The target was a SIS domain-containing protein from Phycisphaerae: MNAQDHLARTRAALEALDPQAIDQAGMALVHALDRGGMIYTCGNGGSAAEALHLVEEVIGCYSNRARPARAAVCLNADPTTMTCIANEFGYENIFSRQLEALLRQEDILIVLSTSGESRNIINALQVARHTGAQTIGLLGRGGSAAELCDTSLLVPVDQTAAIQEAHLAMVHCLCAAIEHHTPIPGDHA

The starting antibody Fv, with each chain numbered sequentially, was: VH: QVQLVQSGAEVKKPGASVKVSCKAFGYTFTDHSMHWVRQAPGQGLEWVGWIHIGNGKTNYAQKFQGRVTMTRDTSISTAYMELSRLRSDDTAVYYCARLIEYPSVYFAMAYWGQGTMVTVSS VL: DIQMTQSPSSVSASVGDRVTIACRASQSVYDFLNWYQQRPGKAPQLLIYAASILQSGVPSRFSGSGSGTDFTLTINSLQPEDFATYYCQQSLQKRYTFGGGTKLEIK

Folding the sequences together gives this model.
């Protein structure tokens, strides 16, 4: 596959997105934050990097340095916790065991998974359903994860790289929604 | 420890409604969900649905959509299941159940009420 | 919804026998499979969760195995209190389903 073919697949993946569904998911995040909830993210491999990227944009900076930080945690952020859990309880539990201790019903969980079949993602969604927290999936064509999420944002193409490129675009859309709806202290509202 | 105590047996006519209660003891009621499972005479177990006590979110089996309503009153630690437009094939024992607390991923129903017989006959 | 099929629907056995009960899911449920025991006139009781993990207080003569679509409950050296109906239940999907049950009767 050359660069022309790859970029064509990326274009197709982006064109397959539903902007209204993305905007609605963005508002779900805003509402969770406004009620005092925490955003949790997780993913595997390239999707773990995107889960970290989302949290970096929410706490750190997206486009407006004047915006206050909002509450987010990536479950991939502490490799010592992840390796301890993997070693003692199994790799399928690396996110769910953290969520069992941390997740509250007012919080929201975002999972990123191209297959929708990774056991650690499914276990994370099971804990969120048990806790009563809201769930959003950034997925590929679906998988088991799509049926477990409250909201599934699908990228209905086959190539993992193209799915992840579309996922990053969606991450930025979600961060833009959060930034737009975050009051800036000292402004007249 | 954990105990679930259900309301008494009910006899209803077709077309009526029934509301079964389940009072919870021995745990923080608002931290958990309540599941409802029924069993017609001589038949197997059938999941009806659940309610998350803290936020009131419900999830119902497809068969019961539009006829079942699950609610709760947190002030008296009591969950309710109401089934409307009753038919004779709704005759069953109705159980409330709470899940195992840990590990939470498996949704295992570890605690059960004693059951409430609902009889629907003309 | 995921369909759960149990076999046999009933089995006759004697105290001291070894019995196996099968449960099959219509699609993979990984290890999200629970087993319940129901004695006549009583509420169900959780026996096994995660396909193979015994609930607290369950005798070691009970064991569960399998993953994906095919699961087995095994009872070694049956006791008089084990004559009951056994149900499997999947908990992967948000709408849970039970198997049809297996009635274990005294021969």
């Amino acid at each position: 596959m050359n660069a022309q073919d790859h970029l064509a697949r990326t274009r197709a993946a982006l064109e397959a997105l539903d902007p209204q569904a993305i905007d609605q998911a963005g508002m779900a995040l805003v509402h969770a934050l406004d009620r005092g909830g925490m955003i949790y993210t997780c993913g595997n491999g390239g999707s773990a990097a995107e889960a970290l990227h989302l949290v970096e944009e929410v706490i750190g900076c997206y486009s407006n340095r004047a915006r206050p930080a909002r509450a987010a945690v990536c479950l991939n952020a502490d490799p010592t916790t992840m390796t301890c859990i993997a070693n003692e309880f199994g790799y399928e539990n690396i996110f769910s065991r953290q969520l069992e201790a941390l997740l509250r019903q007012e919080d929201i969980l975002i999972v990123l998974s191209t297959s929708g079949e990774s056991r650690n993602i499914i276990n994370a969604l099971q804990v969120a359903r048990h806790t009563g927290a809201q769930t959003i999936g950034l997925l590929g064509r679906g998988g088991s994860a799509a049926e477990l999420c409250d909201t599934s944002l699908l990228v209905p193409v086959d190539q993992t790289a193209a799915i992840q490129e579309a996922h990053l675009a969606m991450v930025h859309c979600l961060c833009a929604a959060i930034e737009h709806h975050t009051p800036i202290p000292g402004d007249h509202a | 420890q954990v105990q679930l105590v259900q309301s008494g047996a009910e006899v209803k006519k077709p077309g009526a409604s029934v509301k079964v209660s389940c009072k919870a003891f021995g745990y923080t009621f608002t931290d958990h969900s309540m599941h409802w499972v029924r069993q017609a005479p001589g038949q197997g177990l059938e999941w009806v649905g659940w309610i998350h006590i803290g936020n009131g979110k419900t999830n119902y089996a497809q068969k019961f959509q539009g006829r079942v309503t699950m609610t709760r009153d947190t002030s008296i630690s009591t969950a309710y299941m109401e089934l409307s437009r009753l038919r004779s094939d709704d005759t069953a024992v109705y159980y409330c159940a709470r899940l195992i607390e840990y590990p939470s991923v498996y949704f295992a129903m570890a605690y059960w009420g004693q059951g409430t017989m609902v009889t629907v006959s003309s | 919804d995921i369909q759960m099929t149990q076999s046999p629907s009933s089995v006759s056995a004697s105290v001291g026998d070894r019995v196996t009960i099968a449960c099959r899911a219509s699609q993979s449920v990984y290890d999200f499979l629970n087993w319940y025991q129901q004695r006549p006139g009583k509420a169900p009781q959780l026996l096994i969760y995660a396909a193979s993990i015994l609930q607290s207080g369950v005798p070691s003569r009970f064991s569960g195995s399998g993953s994906g679509t095919d699961f087995t409950l095994t009872i070694n050296s049956l006791q008089p209190e084990d004559f009951a109906t056994y149900y499997c239940q999947q908990s992967l999907q948000k709408r849970y389903t039970f198997g049809g049950g297996t009635k274990l009767e005294i021969k």

All structures and outcomes were computed predictions, not experimental measurements.

The first candidate swapped F to E at light position 32, where the ring had rested against target R119, I122 and Q126. It was a poorer predicted binder than the start and was dropped. Glutamate only grazed Q126, suggesting that this patch needed a broad packing surface.

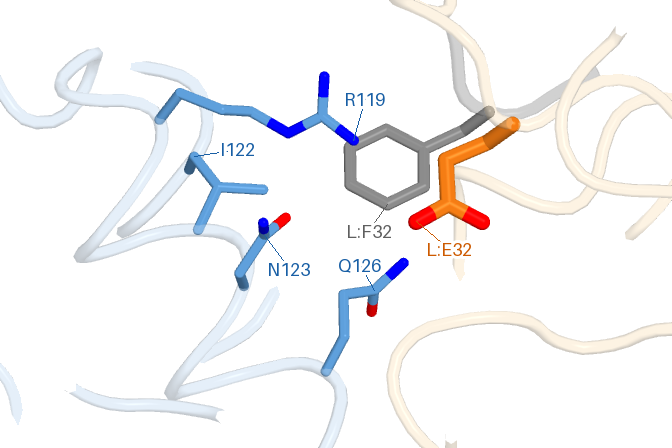
F to E at light position 32, with the old side chain gray, the new one orange and target R119, I122, N123 and Q126 blue. Dashes in these pictures mark polar contacts in a single prediction; the discussion ignores those that don't recur across predictions.

The next candidate combined L to S at heavy position 99, Y to A at heavy 102, Q to Y at light 93 and Y to E at light 96. The old residues had touched, respectively, target H130, R97 and E100 together, E147, and R129. It came out ahead in the prediction and became the best design so far. Light Y93 lay against target S144 and E147 and hydrogen-bonded to S144 and, through its backbone, R129. The other three positions lost contacts, making the tyrosine a plausible but unisolated contributor.

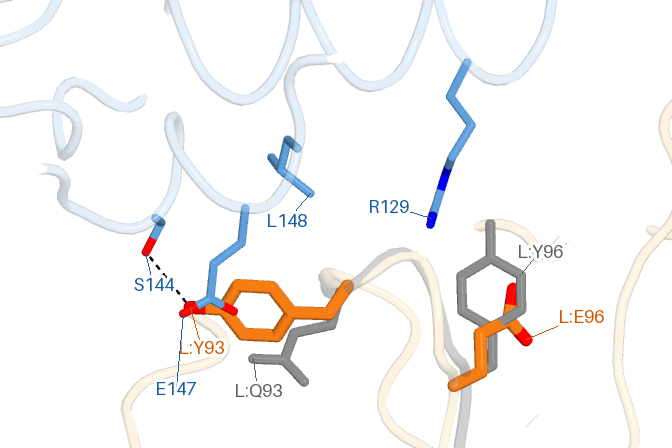
Q to Y at light 93 and Y to E at light 96, near target R129, S144, E147 and L148.

On that background, A to Y at heavy position 102 replaced an alanine with no stable contact. The result was a better predicted binder and was carried forward. The restored tyrosine hydrogen-bonded to target R97 and leaned on E100, probably spanning a gap that alanine could not.

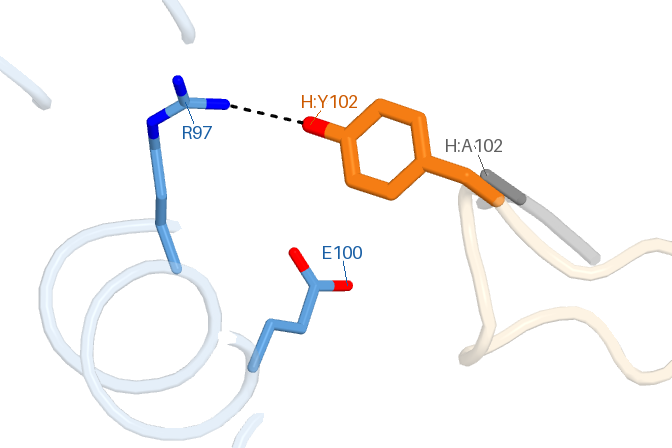
A to Y at heavy 102, near target R97 and E100.

G to L at heavy position 54 altered a residue that only brushed target Q105. The prediction hardly moved, and glycine stayed. Leucine packed against Q105, but hydrogen bonds from heavy N55 and S104 disappeared, perhaps cancelling the gain.

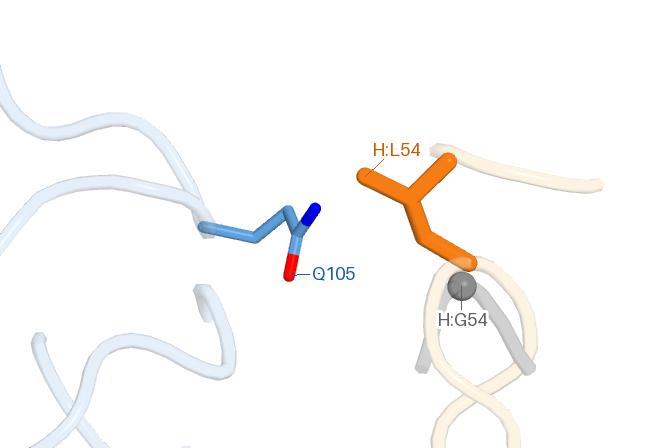
G to L at heavy 54, near target Q105.

N to P at heavy position 55 replaced a residue hydrogen-bonded to target Q105 and the G132 backbone. This candidate was about level in the prediction and was not kept. Proline simply rested on G132, so those bonds seemed dispensable.

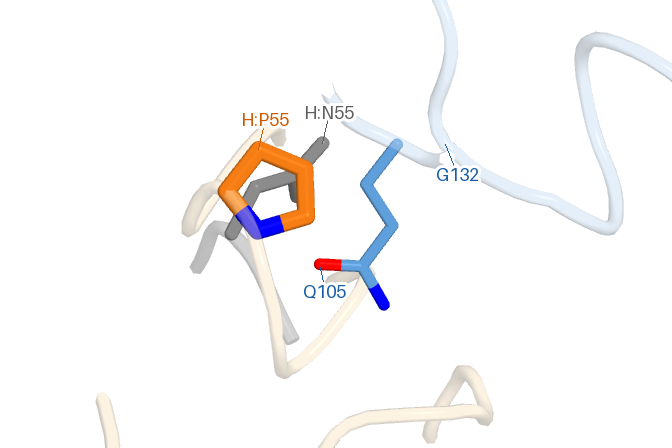
N to P at heavy 55, near target Q105 and G132.

Another candidate joined G to A at heavy position 54, S to R at heavy 104, F to I at light 32 and K to I at light 94. On the target, the glycine had bordered Q105, the serine had touched E100 and H130, the phenylalanine R119, I122 and Q126, and the lysine L148 and D150. It came out behind in the prediction. Heavy R104 and light I32 made only glancing contacts, and light I94 traded the salt bridge to target D150 for packing against R129. Any of these losses could have mattered.

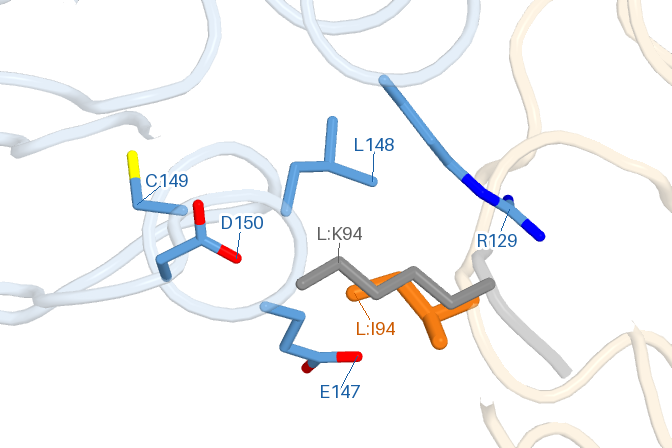
K to I at light 94, near target R129, L148 and D150.

D to Y at heavy position 31, Y to P at heavy 102 and V to T at heavy 105 accompanied S to F at light 91. The aspartate had skimmed target H130, the tyrosine had engaged R97 and E100, the valine Q126, and the serine Q126 and R129. This was a poorer predicted binder. Proline shifted to target H130 and threonine to N123, while phenylalanine kept the backbone bonds. Lost hydrogen bonds along heavy CDR3 were a likely cause.

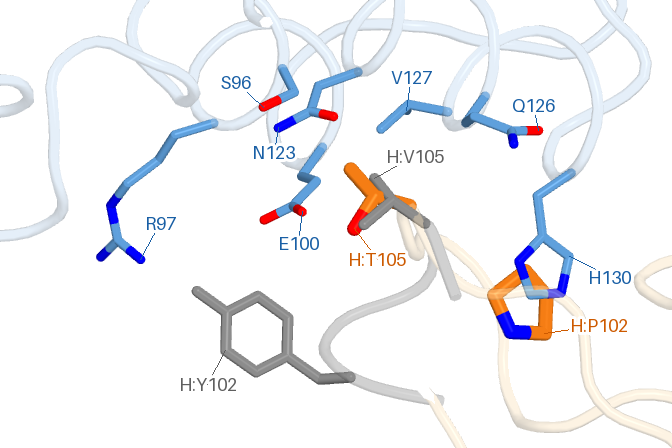
V to T at heavy 105 and Y to P at heavy 102, near target R97, E100, N123, Q126 and H130.

F to Y at light position 32 added a hydroxyl to the ring covering target R119, I122 and Q126. Predicted binding was essentially unchanged, and phenylalanine stayed. Tyrosine still packed against R119 and I122 and hydrogen-bonded to R119 and N123, suggesting that the ring mattered more than extra polar bonds.

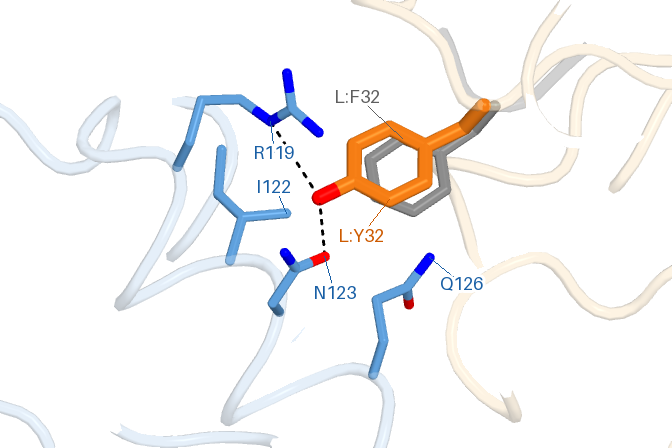
F to Y at light 32, near target R119, I122, N123 and Q126.

Next came K to Y at heavy position 57, F to I at heavy 107, and Y to E at both light 30 and 93. The lysine had paired with target D150, and the phenylalanine had covered Q126, R129 and H130. Light Y30 had met target E117 and I122, and light Y93 target R129, S144 and E147. The candidate roughly tied in the prediction and was set aside. Both glutamates approached like charges, but new salt bridges, from light E30 to target R119 and light E96 to target R129, may have compensated.

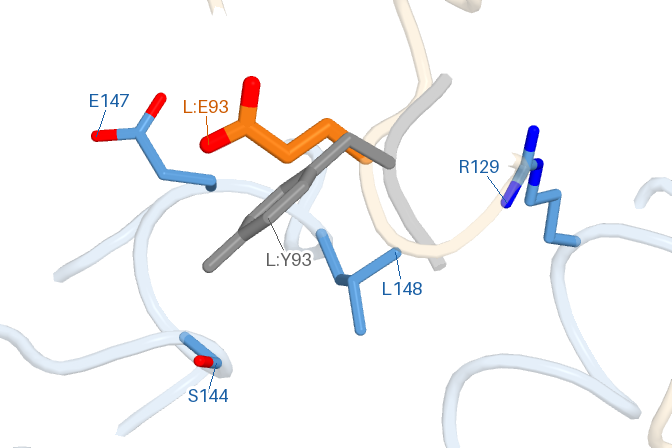
Y to E at light 93, near target R129, S144, E147 and L148.

L to E at light position 92 changed a residue whose backbone hydrogen-bonded to target Q126 and R129. It came out far behind in the prediction. Glutamate bonded to target S144 instead, and neighboring light Y93 and K94 lost hydrogen bonds, suggesting that the loop had been displaced.

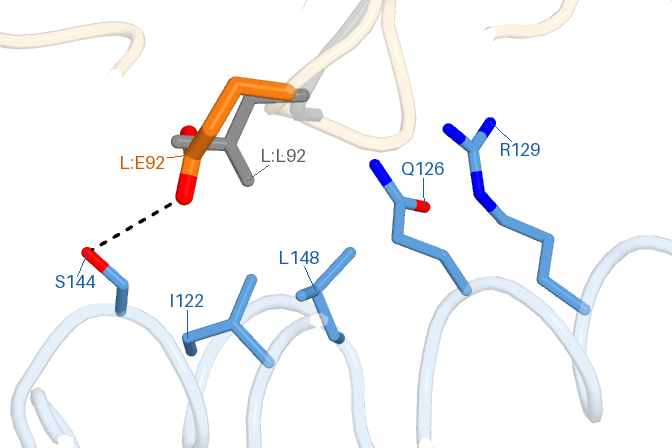
L to E at light 92, near target Q126, R129 and S144.

Y to R at heavy position 102 and F to I at heavy 107 were combined with D to A at light 31 and S to R at light 91. The tyrosine had contacted target R97 and E100, the phenylalanine Q126, R129 and H130, the aspartate R119, and the serine Q126 and R129. A much poorer predicted binder resulted. The bond to R97 and the salt bridge to R119 vanished, and light R91 sat near the like charge of target R129. Repulsion and lost contacts probably added up.

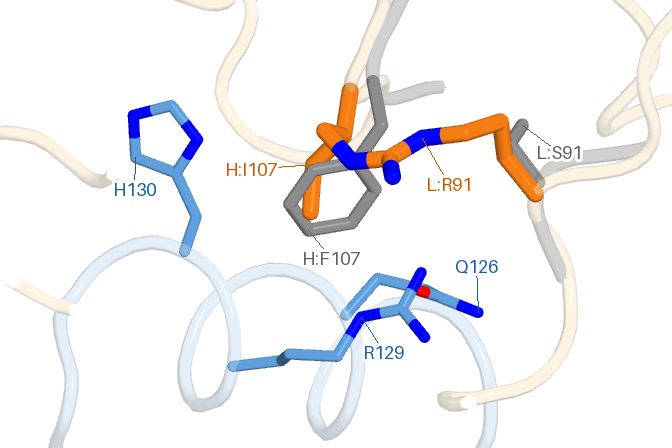
F to I at heavy 107 and S to R at light 91, near target Q126, R129 and H130.

H to Y at heavy position 52 replaced a side chain bonded to the backbone of target H130 and T131. The prediction put it behind the best design so far. Tyrosine packed more widely, reaching target Q105, but lost the H130 bond, so the smaller histidine may have fitted this helix end better.

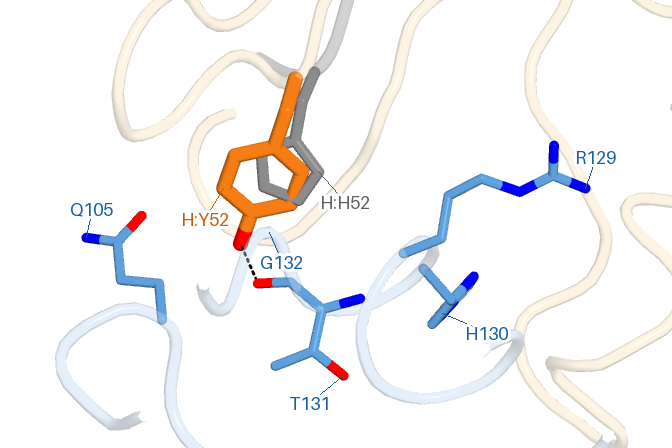
H to Y at heavy 52, near target Q105, H130, T131 and G132.

S to M at heavy position 104 lengthened a side chain touching target E100 and H130. It gave a comparable predicted binder and was not adopted. Methionine lay against target E100, V127 and H130 and bonded to E100 through its backbone, suggesting room for bulk but little reward.

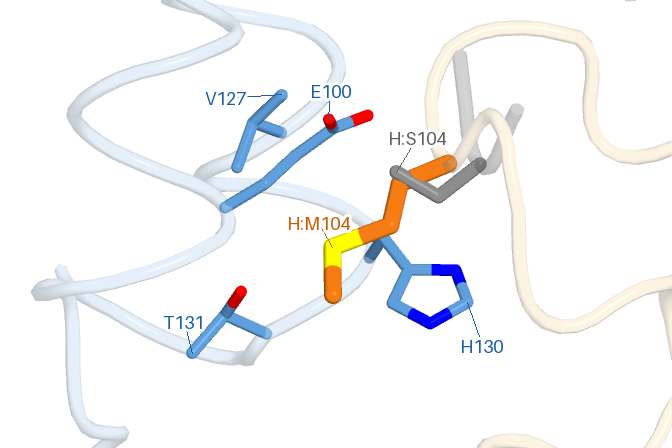
S to M at heavy 104, near target E100, V127 and H130.

A further candidate carried V to L at heavy position 105, F to P at heavy 107, Q to H at light 55 and E to L at light 96. Both heavy residues had touched target Q126, the phenylalanine also R129 and H130, while neither light residue had a lasting contact. It fell behind in the prediction. Heavy L105 packed against target N123 and Q126 without the backbone bond, and proline scarcely reached the helix. Lost ring packing or an altered loop shape may have contributed.

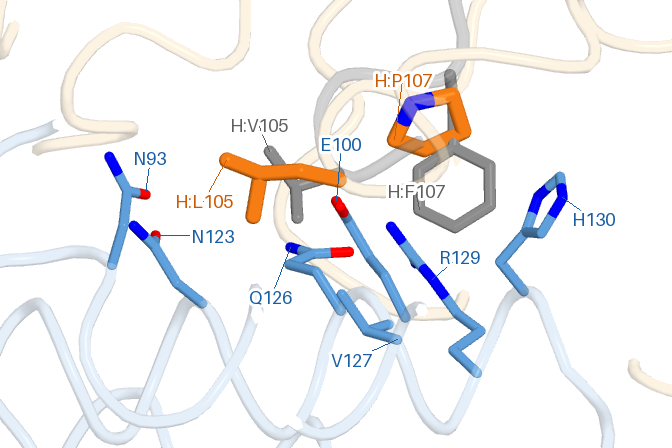
V to L at heavy 105 and F to P at heavy 107, near target N123, Q126, R129 and H130.

K to R at heavy position 57 came with Y to F at light 30, D to Y at light 31 and Y to D at light 93. Their former target partners were, in order, D150; E117 and I122; R119; and R129, S144 and E147. The combination was a poorer predicted binder. Arginine preserved the D150 salt bridge, but the R119 bridge, the E117 bonds and nearly all contact at light 93 were lost, pointing toward the light swaps.

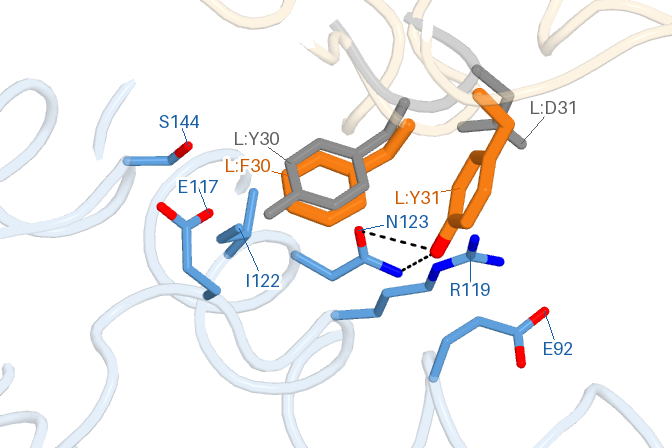
Y to F at light 30 and D to Y at light 31, near target E117, R119 and I122.

L to Y at light position 92 placed a ring on the residue whose backbone held target Q126 and R129. This made a far poorer predicted binder. Tyrosine gained contacts with target I122 and S144 but lost the R129 bond, while heavy V105 and F107 lost contacts with target Q126. Its bulk may have disturbed the seating of both chains.

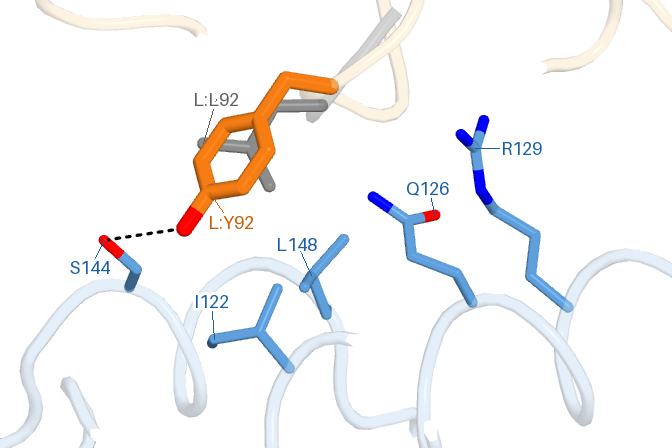
L to Y at light 92, near target I122, Q126, R129 and S144.

W to Y at heavy position 50 and S to W at heavy 104 were joined by Y to F at light 30 and Y to W at light 93. The old residues had met, in order, target R129; E100 and H130; E117 and I122; and R129, S144 and E147. The prediction was about even, and the swaps were not kept. Heavy Y50 and light W93 retained similar packing, and heavy W104 covered target E100, V127 and H130, perhaps offsetting lost bonds to R97 and E117.

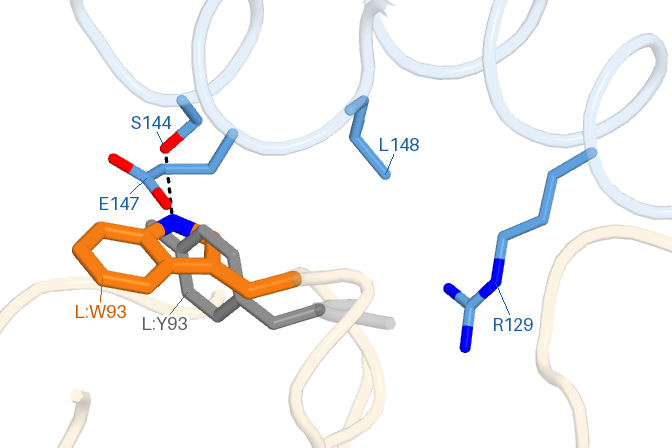
Y to W at light 93, near target R129, S144, E147 and L148.

The best design overall was the third candidate, a far better predicted binder than the start, with a confidently modelled interface. It carried L to S at heavy position 99, Q to Y at light 93 and Y to E at light 96: VH: QVQLVQSGAEVKKPGASVKVSCKAFGYTFTDHSMHWVRQAPGQGLEWVGWIHIGNGKTNYAQKFQGRVTMTRDTSISTAYMELSRLRSDDTAVYYCARSIEYPSVYFAMAYWGQGTMVTVSS VL: DIQMTQSPSSVSASVGDRVTIACRASQSVYDFLNWYQQRPGKAPQLLIYAASILQSGVPSRFSGSGSGTDFTLTINSLQPEDFATYYCQQSLYKRETFGGGTKLEIK

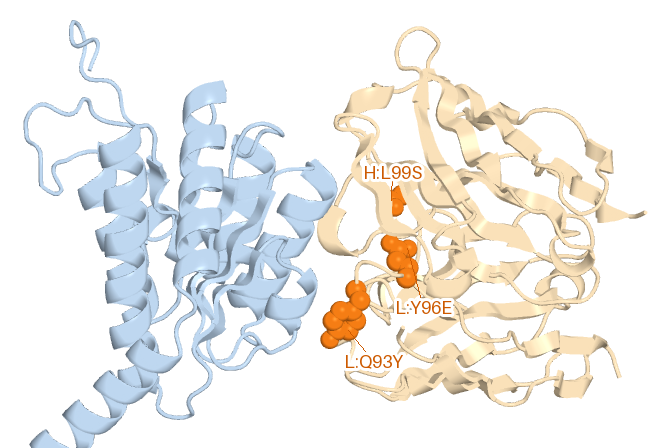
The final complex, with the target pale blue, the binder pale orange and side chains differing from the start as orange spheres.

Overall, the predictions favored aromatic side chains around the target helix spanning R119 to H130: phenylalanine or tyrosine at light 32, tyrosine at heavy 102 for nearby target R97 and E100, and, less certainly, rings at light 93 and heavy 107. They also favored leucine at light 92 and histidine at heavy 52, both involved in backbone hydrogen bonds. Salt bridges from light D31 and K94 had support only from combined swaps, while heavy 54, 55 and 104 tolerated the single swaps tried. The clearest choices to avoid were glutamate or tyrosine at light 92, glutamate at light 32 and tyrosine at heavy 52, with weaker evidence against arginine at light 91 and proline at heavy 102 or 107.